How do you grip a protein surface where greasy and polar side chains sit side by side? The target here is a translation elongation factor EFTu-like domain-containing protein from the Patescibacteria group. Its site combines strands carrying F20, V25, V27 and A73 with loops carrying K22, S55, Q57 and H60, so a binder has to bury carbon without stranding polar groups. All structures and binding effects here are computed, not measured.

Target sequence: MVEKKETTPGEEIGKVIHYFGKAMVAVVRLTGNLAVGDTVKIMRDEEEREEKVESMQVDHQPVESGKAGDEVAIKVSSPTKEGAVVYKIA

Starting binder: SYEDLTMAERQAVVEKFIKANAKDLQKLLNAAVERFKKGETIPEAGDALVEGLAKFLKSKGMEPYLTLLAEQYILLFLKEVRKYKAANQ

Modelled complex:
Amino acid sequence: MVEKKETTPGEEIGKVIHYFGKAMVAVVRLTGNLAVGDTVKIMRDEEEREEKVESMQVDHQPVESGKAGDEVAIKVSSPTKEGAVVYKIA
Amino acid sequence: SYEDLTMAERQAVVEKFIKANAKDLQKLLNAAVERFKKGETIPEAGDALVEGLAKFLKSKGMEPYLTLLAEQYILLFLKEVRKYKAANQ
């Protein structure tokens, strides 16, 4: 069996459209499904980090999942650049 | 303490806090929207909103709830910005 090379860390599910450093909150425009408990990788340029989704808001309501077209707010552990690509890895 | 609660319990505390303080929280939201209308960028006005939320939570002894409250109010702020942009396009 030929060894599979990973060119991305997983399924692309969105992009960061805003970041608010005082709260360490990123707003992500979804292009796929995301749920509380998922782990994502956020990548821009040569920077990457993993974040576990511990809470999620859509339309100013706490939700357990979001879908393509939603804008979700999530906590991140370090500064996050607008335009960063978000991949679901678990 | 905050660390002893489940996420659902923490969210319930935040919802109760919002209901009890709706008027003051609306003032903070409105002030951030006014900053945007006066020419501040979305990050600048949104960070001012978050700073106001942090100070308000501190005055209530609720500092650990900042991220959950900010997630909700940032989305409310962005919704108001979009409404303003649509009305002025």

This 89-residue minibinder meets the site mostly through helices 2 and 3, with M7 and Q11 reaching in from helix 1. Each mutant is built on the current lead, initially this design, and compared with it. Mutations are always in the binder.

Q: How would you characterise the binding of E71P, L76F, L78Y?

A: It is predicted to be greatly impaired. In helix 3, binder E71 hydrogen-bonds to target S55 and the K75 backbone while lying against V25, Q57, A73 and I74. Proline keeps only Q57 and may also distort the helix. Binder F76 stays on target H60, while Y78 keeps H18 but leaves V27.

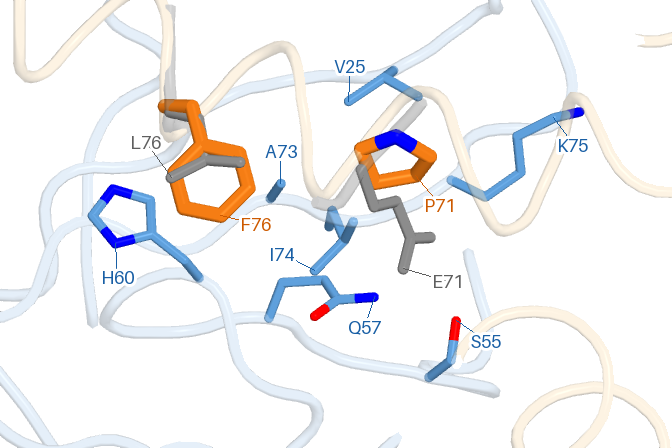
E71P and L76F near target S55, Q57, H60 and K75, with old side chains gray, new ones orange and target residues blue. Here and below, any dashes link polar atoms that lie close in one sampled model; a bond that most other predictions lack is treated as absent in the text.

Q: Is the D47Y, Q72S, L75F mutant predicted to bind more strongly?

A: No, it is predicted to bind far more weakly. Binder positions 47, in helix 2, and 72, in helix 3, lose their hydrogen bonds to the target backbone at G21 and H60, although the serine finds Q57. Binder F75 leaves leucine's seat on target V27 and A73 for D59 and E71, probably poor company for a greasy ring.

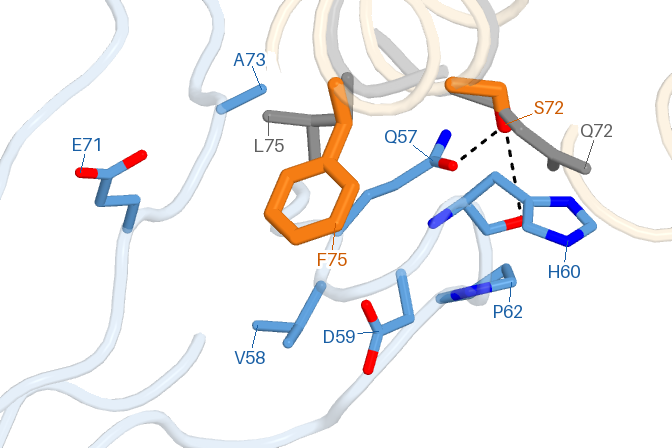
L75F and Q72S with target Q57, D59, H60, E71 and A73.

Q: E71S, L75F, L76I would impair recognition of the target. True?

A: True, recognition is predicted to suffer. Binder S71 is too short to retain glutamate's hydrogen bonds, while I76 still meets target H60. Binder F75 spreads over a broad patch but again misses target V27, as L78 now does too. A wider footprint may not make up for uncovering that valine.

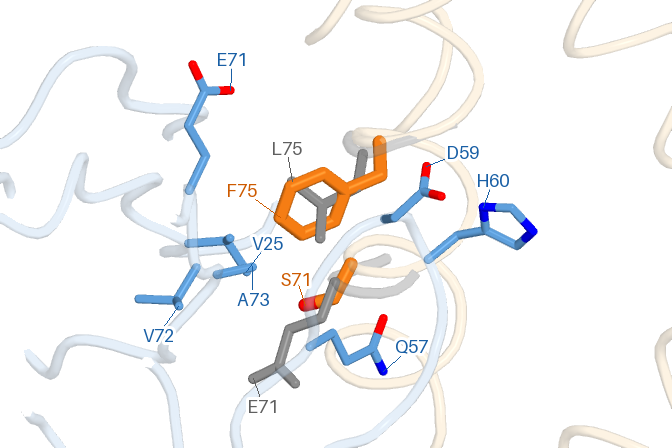
L75F and E71S with target V25, Q57, D59, E71 and A73.

Q: What would you expect from M7H, E15Y, L76S?

A: Weaker predicted binding. Binder M7 rests on target E54 and S55, and histidine adds a hydrogen bond to the E54 backbone. Position 15 makes no lasting contact either way. Binder S76 replaces leucine's packing on target H60 with hydrogen bonds, which may be worth little when water can supply the same.

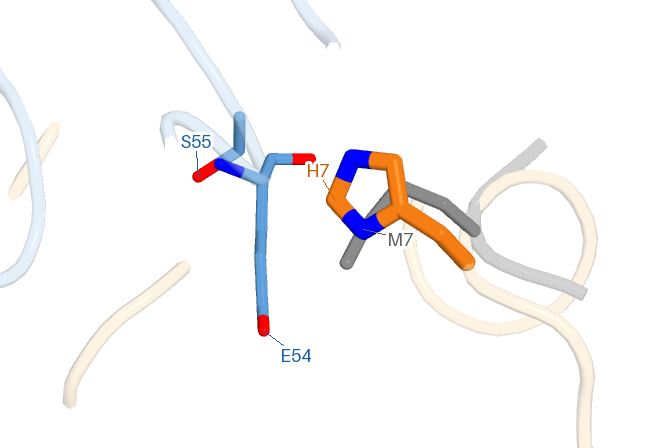
M7H beside target E54 and S55.

Q: Would one anticipate L66W, L76T binding less well than the current lead?

A: Yes, weaker binding is predicted. Binder L66 in helix 3 only grazes target K22, whereas tryptophan reaches A23. Binder T76 keeps its contact with target H60 and adds a hydrogen bond. These look like gains, but binder M7 leaves target E54 and S55, perhaps reflecting a shifted fit.

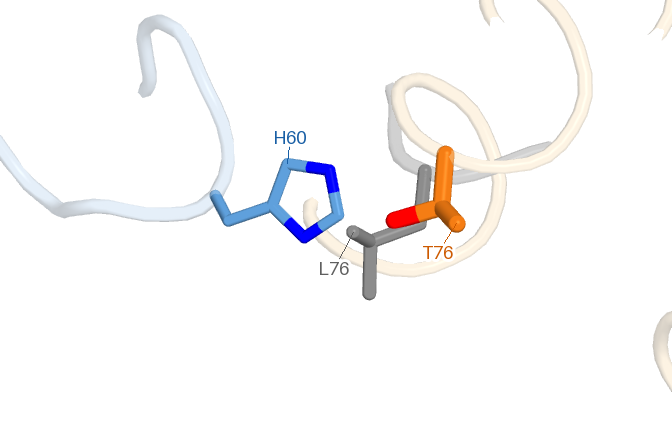
L76T beside target H60.

Q: How does binding fare with T67D, E71Y, L76S?

A: It is predicted to be badly impaired. Binder D67 in helix 3 adds a salt bridge to target K75, Y71 preserves glutamate's contacts, and S76 again hydrogen-bonds to target H60. Binder M7 and L75 lose target S55 and V58 respectively, but the contacts do not explain so large a drop.

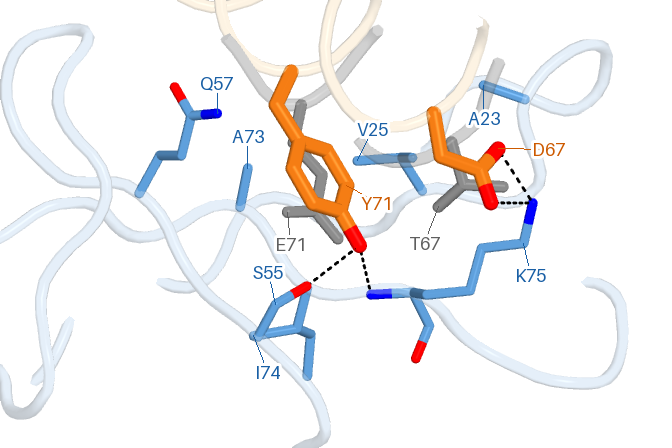
E71Y and T67D with target V25, S55, Q57, A73 and K75.

Q: Is the E15Y, A70E mutant predicted to bind more strongly?

A: No, its computed binding appears comparable. Binder position 15 remains out of steady contact. In helix 3, A70 hardly reaches target A23, while glutamate leans on it and pairs with target K75. The cost of shedding water from both charges may cancel that attraction.

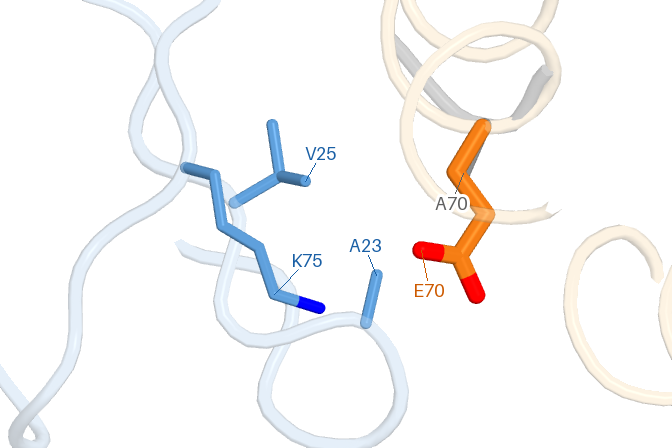
A70E with target A23, V25 and K75.

Q: M7K, A70I would impair recognition. True?

A: True, and by a large predicted margin. Binder K7 abandons target E54 and S55 for a salt bridge with E64. Binder I70 gains contact with target A23, while neighbouring E71 loses target I74. Trading methionine's packing for a flexible ion pair may be costly, though either mutation could be responsible.

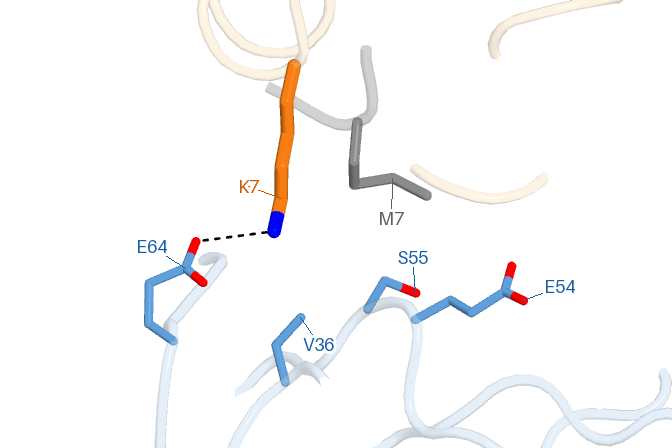
M7K with target E54, S55 and E64.

Q: What would you expect if M7H and L78N were applied together?

A: Binding is expected to be much weaker. Binder H7 keeps target S55 but loses E54. In helix 3, L78 covers target H18 and V27, which the smaller, polar asparagine only brushes. Losing that hydrophobic cover is a plausible cause.

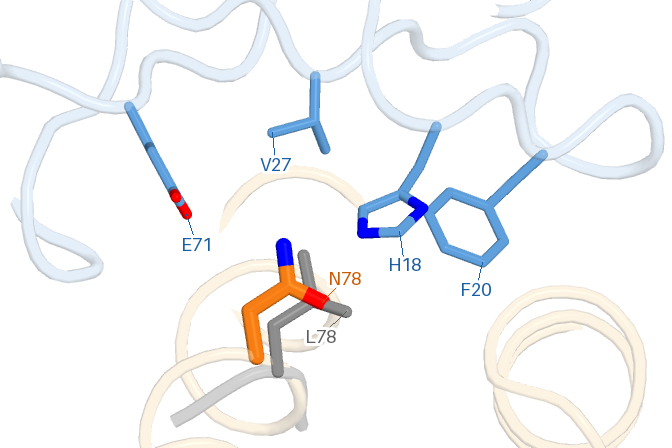
L78N with target H18, F20, V27 and E71.

Q: Would one anticipate V50Y, I74F binding less well than the current lead?

A: No, better binding is predicted, and this mutant becomes the current lead. Binder Y50 in helix 2 keeps valine's partners, target K22 and A23, with a broad ring suited to lysine's carbon chain. In helix 3, F74 retains target F20 and V25 and adds A23. Binder F77 and L78 also reach target F20, and binder E51 settles against K22. Fuller packing probably helps, though the two mutations cannot be separated.

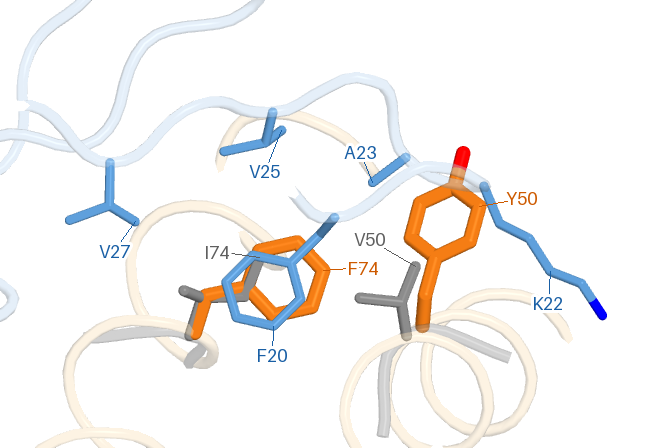
I74F and V50Y with target F20, K22, A23 and V25.

Q: How would you characterise the binding of M7F, E51T, E71R?

A: It is predicted to be impaired. Binder F7 settles on target S55 and P62, which improves on methionine's now faint contact. However, T51 in helix 2 reduces the salt bridge with target K22 to a hydrogen bond. Binder R71 still bonds to target S55, but swaps its backbone bond to K75 for bonds to S55 and A73. Both changes remove negative charge near target lysines, which may matter.

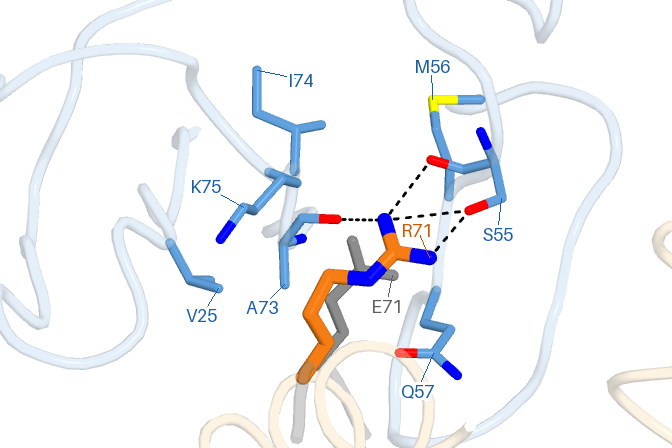
E71R with target V25, S55, Q57, A73 and K75.

Q: Is the D47Y, F74W mutant predicted to bind more strongly?

A: No, its predicted binding is far weaker, and no reliable bound arrangement emerges. In the current lead, binder D47 hydrogen-bonds to the target K22 backbone and F74 sits on F20, A23 and V25. Two larger side chains might crowd this loop, but that remains a guess.

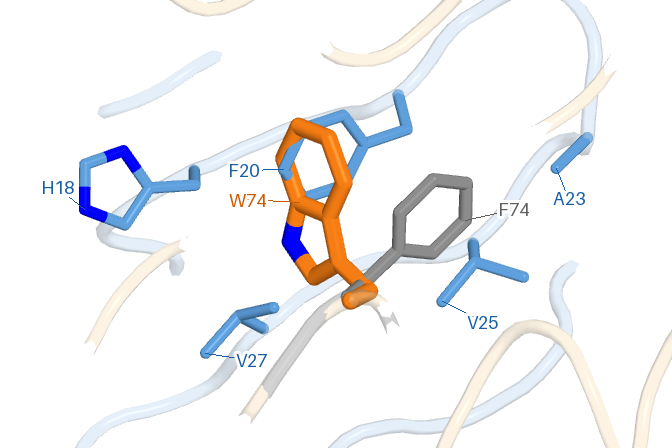
F74W laid onto the current lead's pose, with target F20, A23 and V25.

Q: D47N, Q72D, F74I would impair recognition. True?

A: Not true. Predicted recognition improves greatly, and this mutant becomes the current lead, with Y50 carried forward. Binder N47 hydrogen-bonds to the backbone of both target G21 and K22 and adds contact with F20. Unlike charged aspartate, its amide readily donates as well as accepts hydrogen bonds. The shorter binder D72 stays against target Q57 and H60 and gains a hydrogen bond to the histidine. Position 74 returns to isoleucine, giving up target A23 but keeping F20 and V25. The credit belongs to the set.

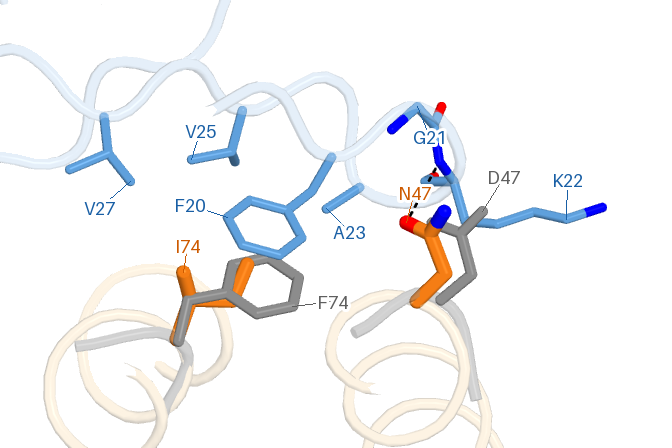
D47N and F74I with target F20, G21, K22, A23 and V25.

Q: What would you expect from E71L, D72S?

A: Weaker binding is expected. Binder L71 spreads across target V25, Q57, A73 and I74 but cannot make glutamate's hydrogen bond to S55. Binder S72 loses the bond to target H60 and scarcely reaches it or Q57. Extra packing apparently does not replace these polar contacts.

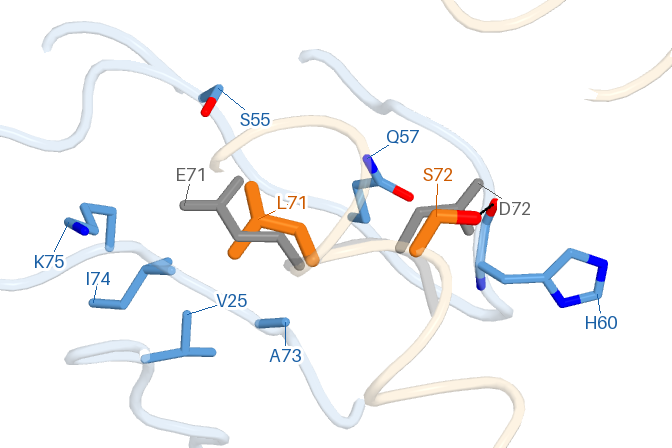
E71L and D72S with target V25, S55, Q57, H60 and A73.

Q: Would one anticipate T67E, D72Q binding less well than the current lead?

A: Yes, much weaker binding is predicted. Binder E67 forms a salt bridge with target K75, while Q72 bonds to the backbone of target H60 instead of its ring. Binder E71 loses target A73, and L75 loses V72. This is consistent with a preference for aspartate at 72, although E67 could be the problem.

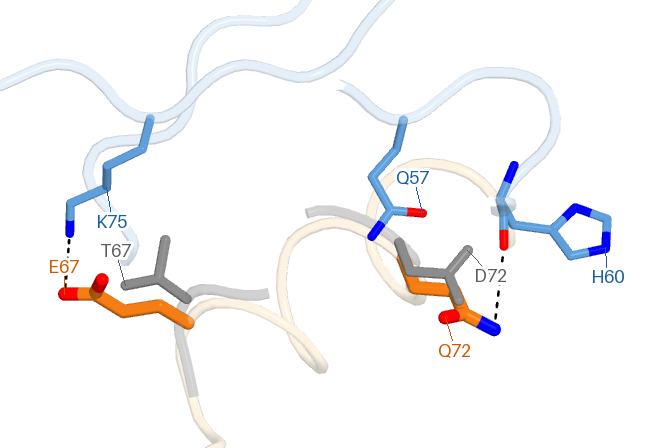
D72Q and T67E with target Q57, H60 and K75.

Q: How does binding fare with N47Y, E51D, E71Q?

A: It is predicted to be severely impaired. Binder Y47 keeps the backbone hydrogen bond to target G21 but loses the one to K22. Binder D51 preserves the K22 salt bridge, and Q71 gains packing and backbone bonds around target S55 and A73. Tyrosine may suit the loop poorly, but the contacts hardly account for the size of the loss.

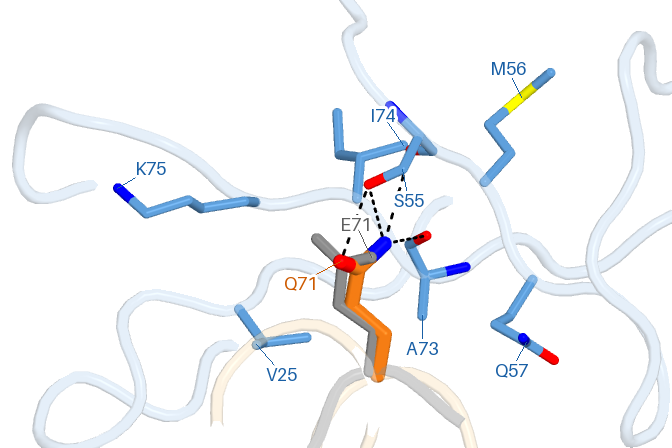
E71Q with target V25, S55, Q57, A73 and I74.

Q: Is the G46Y, E71Y mutant predicted to bind more strongly?

A: No, it is predicted to bind much more weakly, with no dependable model of the complex. Binder G46 in helix 2 just skims target F20, so there may be no room for a ring. The other tyrosine replaces the glutamate that bonds to target S55. Neither new side chain can be placed with confidence.

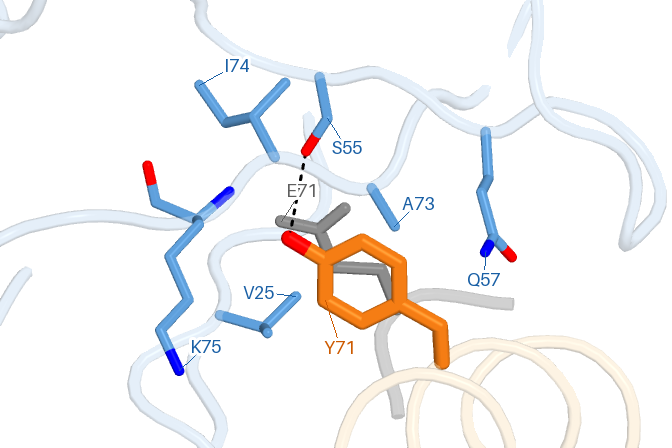
E71Y with target V25, S55, Q57 and A73.

Q: I42Y, N47H would impair recognition. True?

A: True, predicted binding falls sharply and the docking becomes uncertain. In the current lead, binder I42 in helix 2 rests on target H18 and F20, while N47 holds the backbone of G21 and K22. Bulkier rings could disturb either fit.

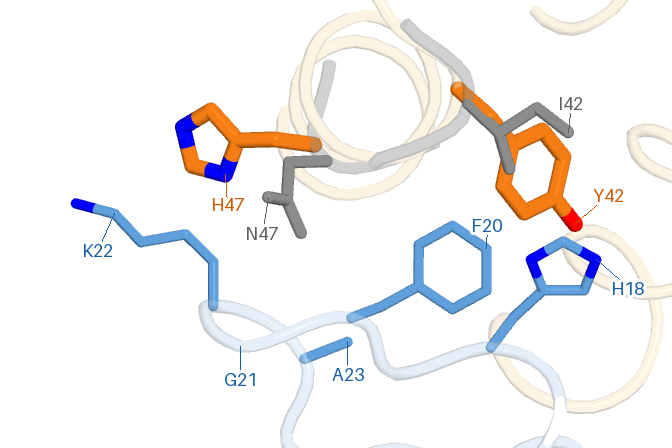
N47H and I42Y with target H18, F20, G21 and K22.

The best design overall is the D47N, Q72D, F74I mutant, which differs from the start by D47N, V50Y and Q72D. Its modelled interface is confident, and its predicted binding is far better than the starting binder's.

Final binder: SYEDLTMAERQAVVEKFIKANAKDLQKLLNAAVERFKKGETIPEAGNALYEGLAKFLKSKGMEPYLTLLAEDYILLFLKEVRKYKAANQ

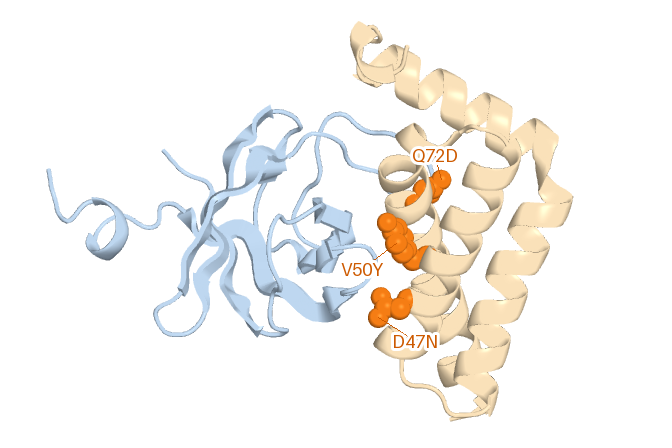
The final complex, with the target pale blue, the binder pale orange and side chains that differ from the start as orange spheres.

So what does this target want? The predictions favor a core of medium-sized aliphatic side chains: binder I42, I74, L75 and L78 over target H18, F20, V25, V27 and A73. Phenylalanine also appears acceptable at 74. At the target's G21 to A23 loop, they favor a compact amide at binder 47 to bond to the backbone, tyrosine at 50 for packing and glutamate at 51 to pair with target K22. Across the site, binder E71 bonds to target S55, while D72 and L76 meet target H60. Binder M7 rests on target E54, and R82 pairs with the target's own E71.

The predictions argue against rings at binder 42, 46, 47 and 75, tryptophan at 74, a small polar residue at 78, and replacing M7, E71 or L76. Added salt bridges to target K75 never come with a predicted gain. Since every mutant combines mutations, these preferences are inferences about each position.